A glutamate on a helix is the only acidic residue in the site considered here, on a BON domain-containing protein from Planctomycetota. The binder was a 120-residue nanobody, numbered sequentially rather than by an antibody scheme. All structures and binding effects here are model predictions, not experimental findings.

Target sequence: MTTASIDDIRPRAQAALASSPIYELRDLQVQDRSGVLLICGAVSSFYHKQLAQEVVRSVCKGIEVVNSIHVE

Starting nanobody: QVQLQESGGGLVQPGGSLRLSCAASGSIGNILYMGWYRQDPGKGRELVALIFSSGSIFYAGSVKGRFTISRDNAKNTVYLEMSSLKPEDTAVYYCNALVWTTDGILQLFWGQGTQVTVSS

A model of the two together, with the target as the first chain:
């Protein structure tokens, strides 16, 4: 179990998306907004929106994740 | 420091079944997700299935209903049960895993691949 702070976790969540084999996830951004991780950007489907959320959630435990990705 | 070893590939007739396995070993602190990608010659790798530590599962549309991913957490092993196999499923299948290593590094690892051939 990780006890890392959001300052440590945000860059790791960002890296997990940026290094993903799934190209649509690579340009998404993770922001720290007052102790909440915000996922921003655009993807082509709701499937990719949910997949990105699970990738970020897998990196963080006990930190709220808000999925602000637009489906275009 | 982390190795992924695939097994279970082979030659099978259309409509047949195979079970792939991928075992992770080495300096593993925590596996965040494991999954399978596949690659036709001359093409990029495409997602087949992912299983997250939360239990969440994602499938490619082309395999949903025919393939089942599962995980044995005690063995750090992921399985892909493939049924109703079609010639278009022919590919090299690669395991991957996002791993939090014992050294505190979050890193994505790949296996070397196992060939699946579906042919009459």
């Amino acid at each position: 179990m990780t006890t890392a702070s959001i300052d440590d976790i945000r860059p790791r969540a960002q890296a997990a998306l940026a290094s993903s084999p799934i190209y649509e996830l690579r340009d998404l951004q993770v922001q720290d907004r007052s102790g909440v991780l915000l996922i921003c950007g655009a993807v082509s489907s709701f499937y990719h929106k949910q997949l990105a959320q699970e990738v970020v959630r897998s990196v963080c435990k006990g930190i709220e994740v808000v999925n602000s990705i637009h489906v275009e | 420091q982390v190795q992924l070893q695939e097994s279970g590939g082979g030659l099978v007739q259309p409509g047949g079944s195979l079970r792939l396995s991928c075992a992770a070993s080495g300096s593993i602190g925590n596996i965040l997700y494991m999954g399978w990608y596949r690659q036709d010659p001359g093409k990029g790798r495409e997602l087949v299935a992912l299983i997250f530590s939360s239990g969440s599962i994602f499938y490619a549309g082309s395999v949903k209903g025919r393939f089942t991913i599962s995980r044995d957490n005690a063995k750090n092993t992921v399985y892909l049960e493939m049924s109703s196999l079609k010639p278009e499923d022919t590919a090299v299948y690669y395991c991957n895993a996002l791993v939090w290593t014992t050294d505190g590094i979050l890193q994505l690892f790949w296996g070397q691949g196992t060939q699946v051939t579906v042919s009459s």

In the starting model, the binder's CDR2 lay along the target helix running from Tyr47 through that glutamate, Glu54, to Val59. CDR1 met the helix's far end, CDR3 reached target Arg12, and framework side chains covered the target's Pro21–Ile22 loop. Each candidate was made from, and compared with, the best design so far, the incumbent.

For the p.Phe52Leu and p.Ser54Arg variant, binding probably deteriorated sharply. In CDR2, Phe52 had rested on target Leu51, Glu54 and Val55, while Ser54 hydrogen-bonded to that glutamate. The variant could not be placed reliably, and neither substitution could be blamed alone.

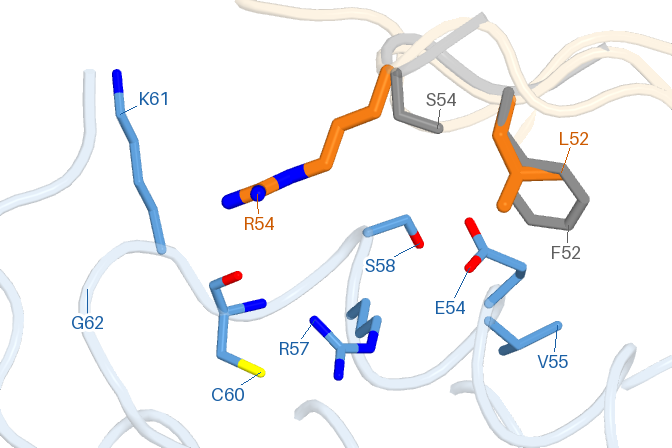
Binder p.Phe52Leu and p.Ser54Arg overlaid on the earlier pose near target Glu54, Val55 and Arg57, with old side chains gray, new ones orange and target residues blue. The close-ups each come from a single predicted structure, whose polar contacts are dashed; the description keeps to bonds found in a majority of the models.

The next candidate, p.Leu32Ala in CDR1, was a probable large improvement and became the incumbent. Leucine had touched target Ser58 and Val59, whereas alanine touched only Ser58. A lost contact does not explain a gain, but the branched leucine may have fitted awkwardly against the helix end.

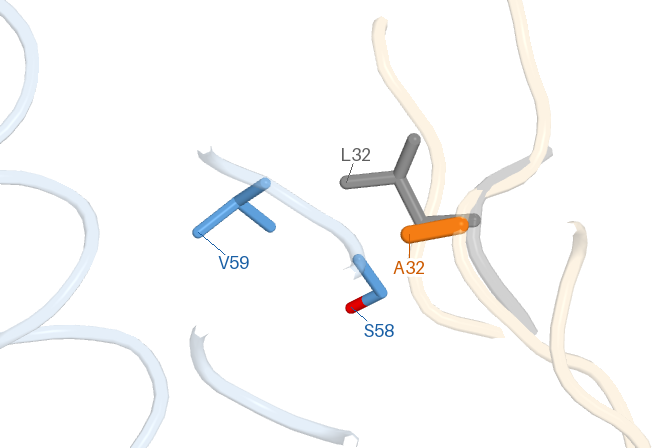
Binder p.Leu32Ala beside target Ser58 and Val59.

Taken together, p.Ser53Ala, p.Ser56Ile, p.Val99Ala and p.Leu108Glu appeared to disfavor binding in the model. Ile56 lay against target Gln50 and Glu54 but lacked serine's hydrogen bond to the glutamate. Glu108 in CDR3 lost leucine's contact with target Pro21, a poor partner for a charge. Neither alanine made steady contact, and the pose shifted, taking binder Phe52 off target Leu51.

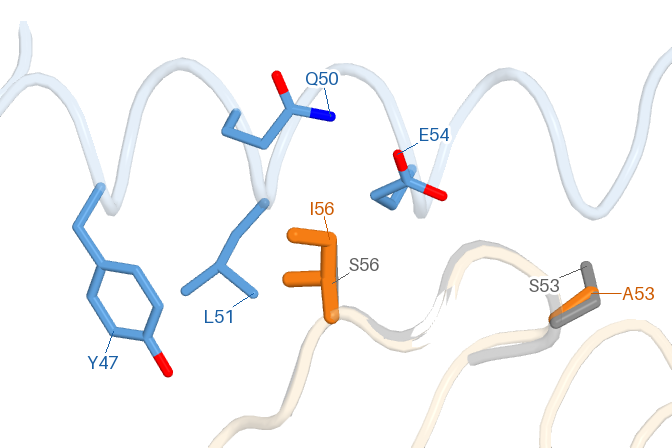
Binder p.Ser56Ile and p.Ser53Ala near target Gln50 and Glu54, with the old binder overlaid on the new pose.

The binder bearing p.Ser53Asn, p.Ser56Thr, p.Leu106Phe and p.Leu108Met was predicted to perform like the incumbent, which stayed. Asn53 hydrogen-bonded to the backbone of target Ser58, Phe106 added target Arg12 to its Val59 contact, and Met108 still covered target Pro21. However, binder positions 54 and 56 both lost their hydrogen bonds to target Glu54, so gains and losses may have cancelled.

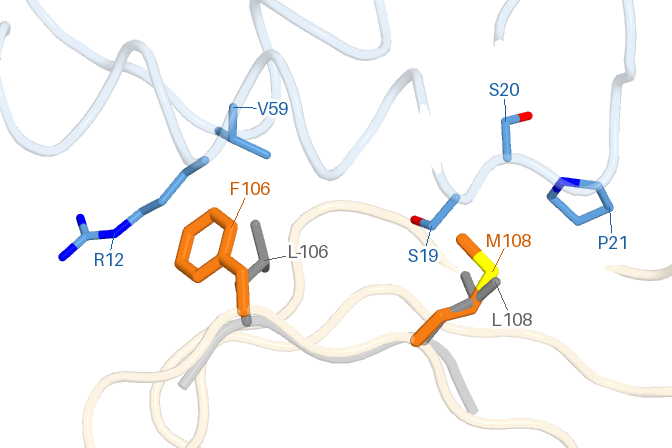
Binder p.Leu106Phe and p.Leu108Met near target Arg12, Pro21 and Val59.

With p.Ala32Leu, p.Tyr33Asp, p.Ser53Ala and p.Ser56Ile, binding probably fell steeply. No dependable pose emerged. The set restored the unfavorable leucine, removed a hydroxyl that had bonded to target Glu54, and put a charge where binder Tyr33 had grazed target Pro21, Val55 and Ser58.

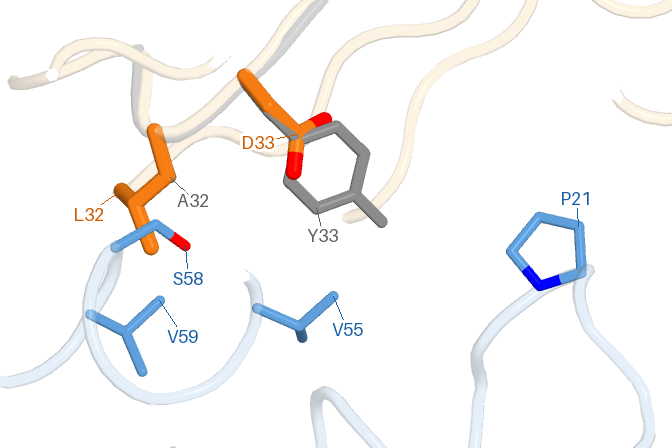
Binder p.Ala32Leu and p.Tyr33Asp overlaid on the earlier pose near target Pro21, Val55, Ser58 and Val59.

For p.Asn30Glu in CDR1, the verdict was a probable wash, and it was not adopted. Asparagine had made no steady contact, while glutamate formed a salt bridge with target Lys61. Such pairs on exposed loops often gain little, since water already satisfies both charges.

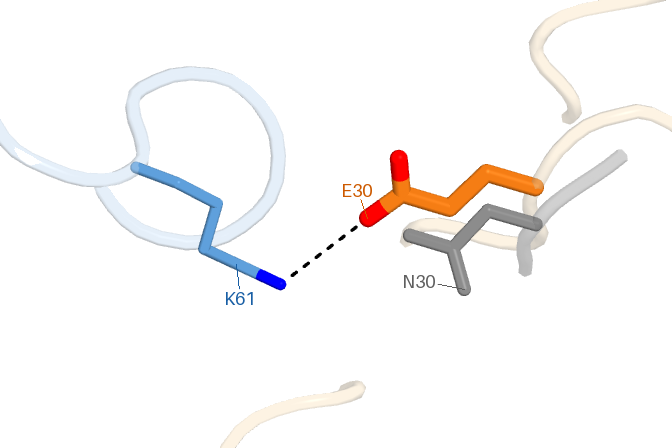
Binder p.Asn30Glu beside target Lys61.

As a set, p.Gly29Ser, p.Ala32Leu, p.Tyr33Phe and p.Asp103Ser appeared strongly unfavorable to predicted binding. The nanobody docked differently, with Leu32 on target Val55 and Ser58, and Phe33 on target Leu51. Binder positions 29 and 103 made no steady contact before or after, leaving the changes at 32 and 33 as likelier causes.

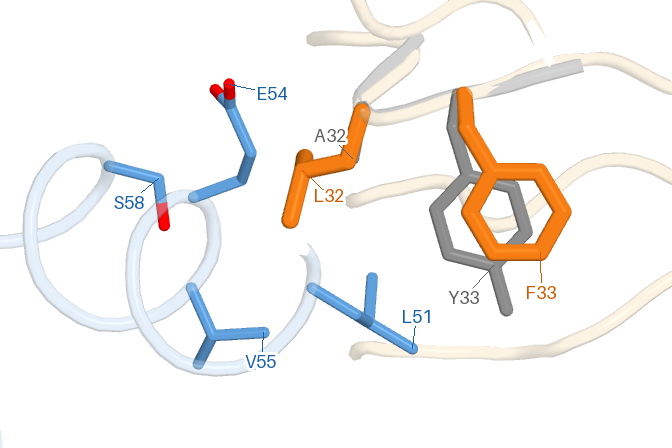
Binder p.Ala32Leu and p.Tyr33Phe near target Leu51, Val55 and Ser58, with the old binder overlaid on the new pose.

The candidate carrying p.Phe52Tyr and p.Phe58Leu was predicted to fall far short of the incumbent. The two phenylalanines had covered the target helix from Tyr47 to Ser58. In the altered pose, Tyr52 sat on target Pro11, Arg12 and Ala15, and Leu58 merely brushed target Asp8. An added hydroxyl and a lost ring apparently sufficed to dislodge CDR2.

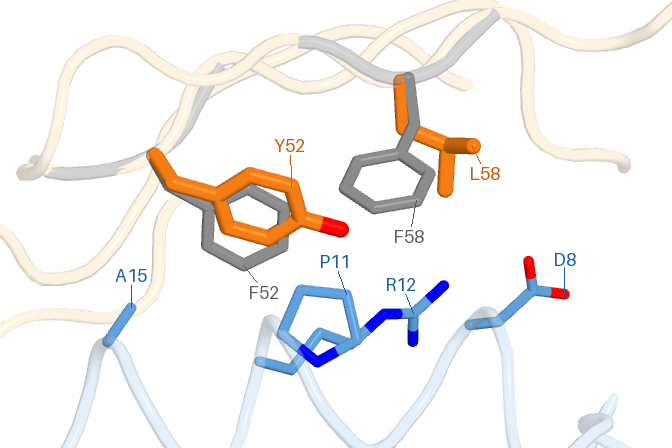
Binder p.Phe52Tyr and p.Phe58Leu near target Asp8, Pro11, Arg12 and Ala15, with the old binder overlaid on the new pose.

For the variant combining p.Asn30Glu, p.Ser54Arg, p.Trp100Phe and p.Leu108Val, binding probably improved, and all four were carried forward. Glu30 again paired with target Lys61. Arg54 traded serine's bond to target Glu54 for one to the backbone of target Arg57, despite their like charges. In CDR3, Phe100 kept target Arg12 and added Val59, Val108 moved from target Pro21 to Ser19, and Leu106 gained target Ala16. The smaller side chains may have let that loop settle closer, though no substitution could take sole credit.

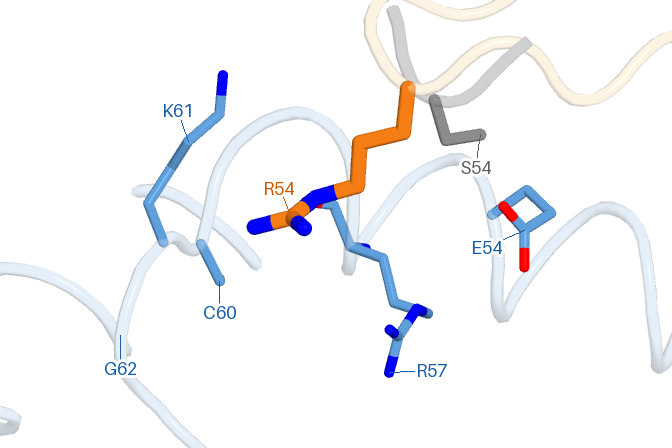
Binder p.Ser54Arg near target Glu54, Arg57 and Lys61.

Pairing p.Phe52Tyr with p.Ser53Arg gave a probable severe impairment. The model found no convincing pose. Phe52 had lain on target Leu51, Glu54 and Val55, a partly nonpolar patch that may not accommodate a hydroxyl. Arginine also added bulk and charge where serine had skimmed target Ser58, next to Arg57.

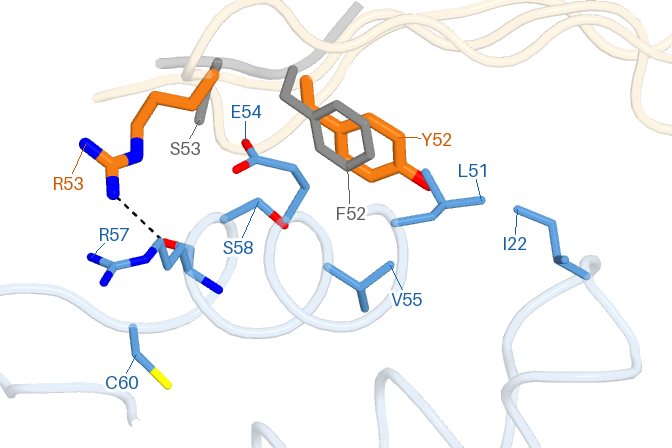
Binder p.Phe52Tyr and p.Ser53Arg near target Leu51, Val55, Arg57 and Ser58.

Together, p.Phe52Leu and p.Tyr59Trp appeared to disfavor modelled binding heavily. Again the pose was unresolved. Binder Tyr59 had bonded to target Tyr47 through its backbone, which tryptophan could also offer, so suspicion fell mainly on losing the flat ring at 52.

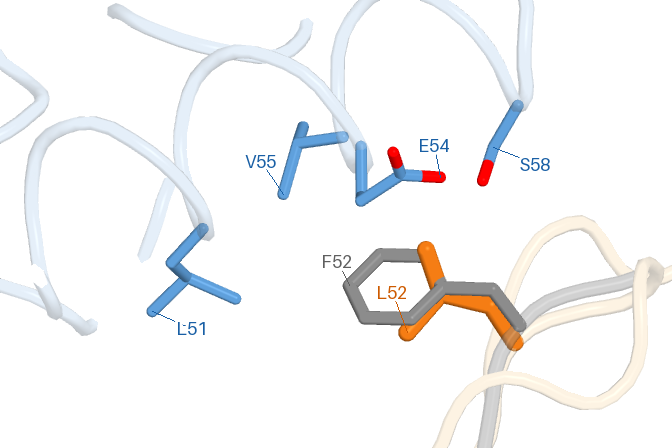
Binder p.Phe52Leu near target Leu51, Glu54 and Val55.

The binder bearing p.Tyr33Phe and p.Phe58Trp was expected to underperform the incumbent badly. It could not be docked with confidence. Tyr33, which had rested on target Val55, lost its hydroxyl, and tryptophan may have been too large for phenylalanine's place among target Tyr47, Gln50, Leu51 and Glu54.

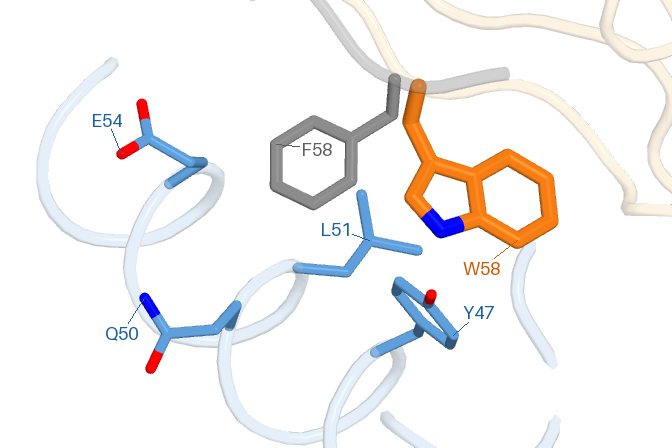
Binder p.Phe58Trp near target Tyr47, Gln50, Leu51 and Glu54.

With p.Tyr33Gly and p.Leu106Met, binding probably deteriorated greatly. No credible complex resulted. Glycine removed the ring that had met target Val55 and may have loosened CDR1, while a more flexible methionine replaced the leucine lying on target Ala16 and Val59.

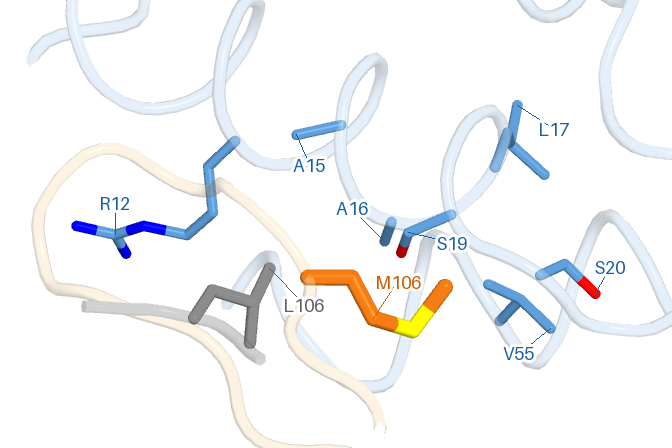
Binder p.Leu106Met overlaid on the earlier pose near target Arg12, Ala15 and Ala16.

The CDR3 pair p.Leu98Met and p.Val108Thr was a probable impairment. Met98 made firmer contact with target Ala16, but binder Leu106 lost that same contact, suggesting competition for the space. The more polar Thr108 only grazed target Ser19, and binder Arg54 lost its bond to the target backbone.

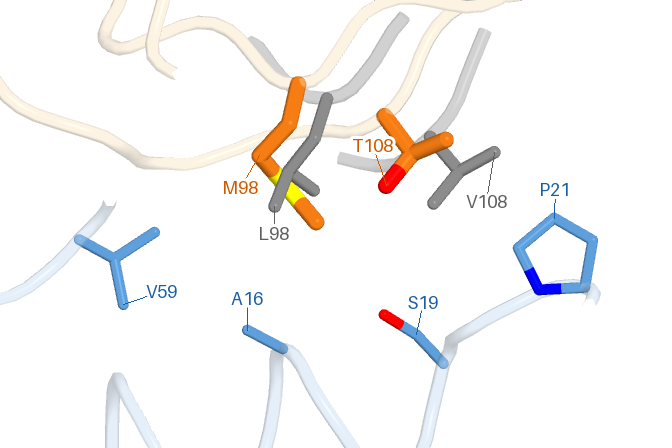
Binder p.Leu98Met and p.Val108Thr near target Ala16, Ser19 and Pro21.

Taken together, p.Leu50Ile and p.Arg54Lys appeared binding-neutral in the model and were not kept. Binder position 50 stayed at the fringe of target Leu51. Lys54 remained near the like charge of target Arg57 without bonding to its backbone, suggesting that this bond mattered little.

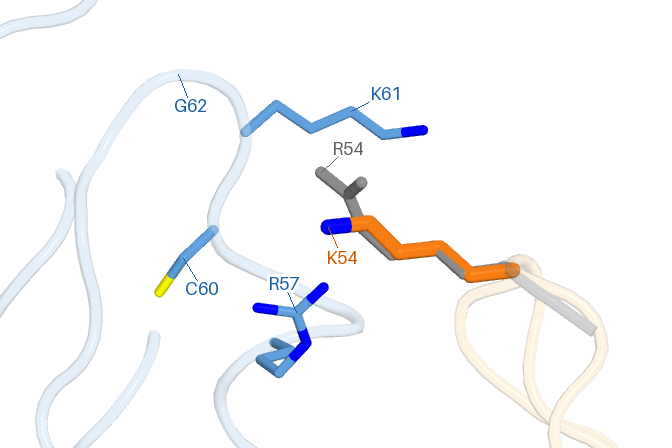
Binder p.Arg54Lys near target Arg57 and Lys61.

The candidate with p.Ser56Thr, p.Phe58Asp, p.Leu106Ala and p.Val108Ala was predicted to trail the incumbent by a wide margin. Its placement was uncertain. Aspartate replaced a ring on target Tyr47 and Leu51 and would have brought negative charge near target Glu54, the partner of binder Ser56. The alanines also trimmed side chains that had covered target Ala16, Ser19 and Val59.

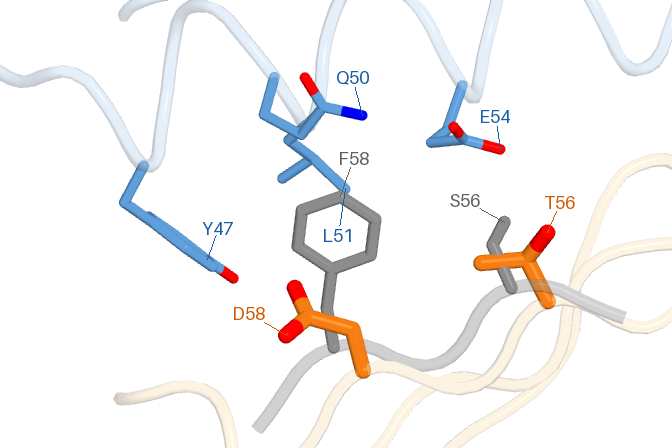
Binder p.Phe58Asp and p.Ser56Thr near target Tyr47, Leu51 and Glu54.

For the p.Ala32Tyr and p.Phe58Ile variant, binding probably improved, making it the incumbent. Where alanine had touched only target Ser58, Tyr32 also reached Val59 and Arg12, hydrogen-bonding to the arginine. Size alone was therefore unlikely to have been leucine's problem there. Ile58 kept phenylalanine's contacts with target Tyr47, Gln50, Leu51 and Glu54. Binder Ser53 gained a hydrogen bond to the backbone of target Ser58, while binder Arg54 and Tyr59 lost their bonds to the target. The two substitutions' contributions could not be separated.

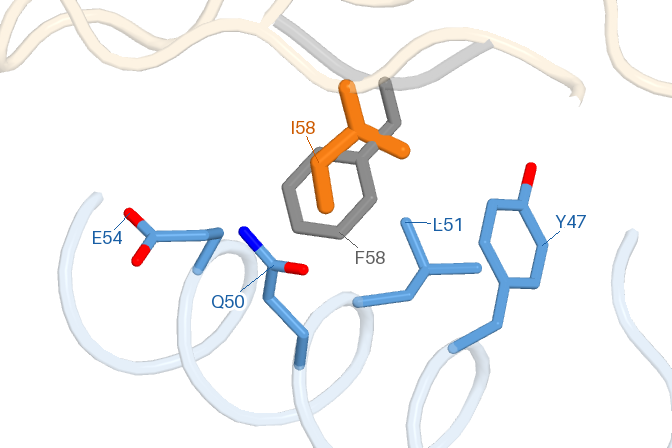
Binder p.Phe58Ile near target Tyr47, Gln50, Leu51 and Glu54.

The set p.Glu30Asp, p.Leu50Met, p.Arg54Tyr and p.Ile58Tyr amounted to a probable impairment. Asp30, presumably too short, lost the salt bridge to target Lys61, and Tyr58 kept target Tyr47 and Leu51 but left Gln50 and Glu54. Met50 remained peripheral, and binder Val108 slipped off target Pro21. A new hydrogen bond from binder Tyr54 to target Glu54 apparently did not compensate.

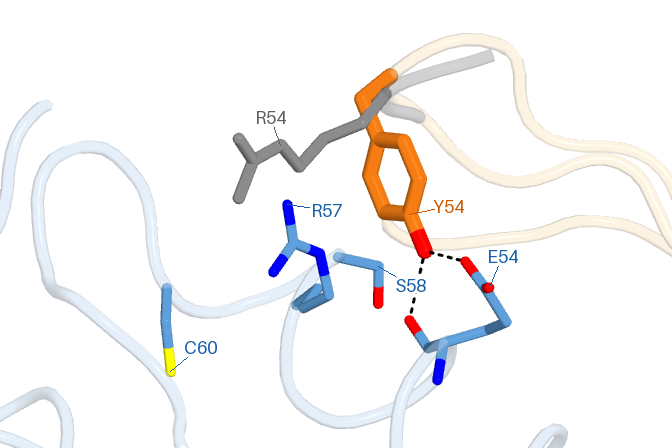
Binder p.Arg54Tyr near target Glu54, Arg57 and Ser58.

In combination, p.Phe52Arg and p.Arg54Asp appeared highly unfavorable to predicted binding. No trustworthy pose was obtained. Although the new charges might have complemented target Glu54 and Arg57, arginine replaced the ring lying over target Val55 and Ser58, and aspartate may itself have been repelled by Glu54.

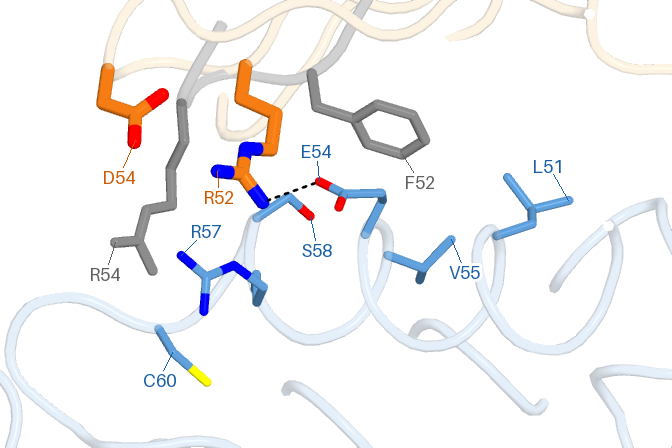
Binder p.Phe52Arg and p.Arg54Asp near target Glu54, Val55, Arg57 and Ser58.

The best design overall differed from the start by p.Asn30Glu, p.Ala32Tyr (originally leucine), p.Ser54Arg, p.Phe58Ile, p.Trp100Phe and p.Leu108Val. It had a confidently modelled interface and was predicted to bind far better than the starting nanobody.

Final sequence: QVQLQESGGGLVQPGGSLRLSCAASGSIGEIYYMGWYRQDPGKGRELVALIFSRGSIIYAGSVKGRFTISRDNAKNTVYLEMSSLKPEDTAVYYCNALVFTTDGILQVFWGQGTQVTVSS

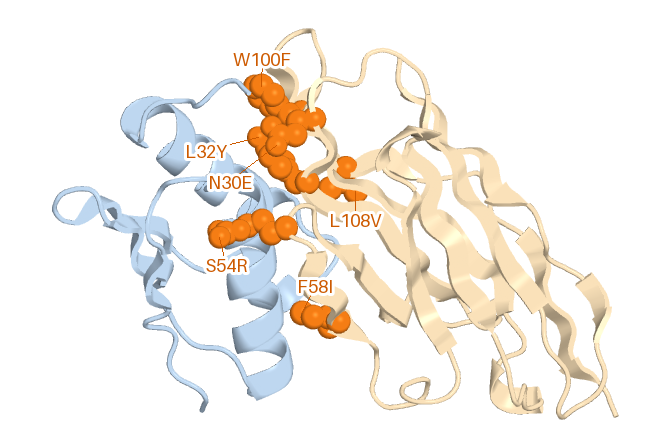
The whole final complex, with the target pale blue, the binder pale orange and side chains that differ from the start shown as orange spheres.

Against this target, the predictions favored nonpolar cover along the Tyr47–Val59 helix, with Phe52 and Tyr33 of the binder over target Val55. Every candidate altering either residue fared far worse, although always alongside other substitutions. Binder position 58 suited isoleucine or phenylalanine, whereas sets containing leucine, tryptophan, tyrosine or aspartate there lost ground. Position 32 favored alanine over leucine, and the best design used tyrosine there to reach target Arg12.

Around that core, the models favored Ser56 bonding to target Glu54, and Phe100, Leu106 and Val108 covering the target from Arg12 to Pro21, supported by framework Tyr37 and Trp110. Position 54 tolerated serine, arginine or lysine, and Glu30 offered a salt bridge of little predicted value alone. The changes to avoid were leucine at 32, charged residues at 33, 52, 58 or 108, and loss of nonpolar bulk at 106.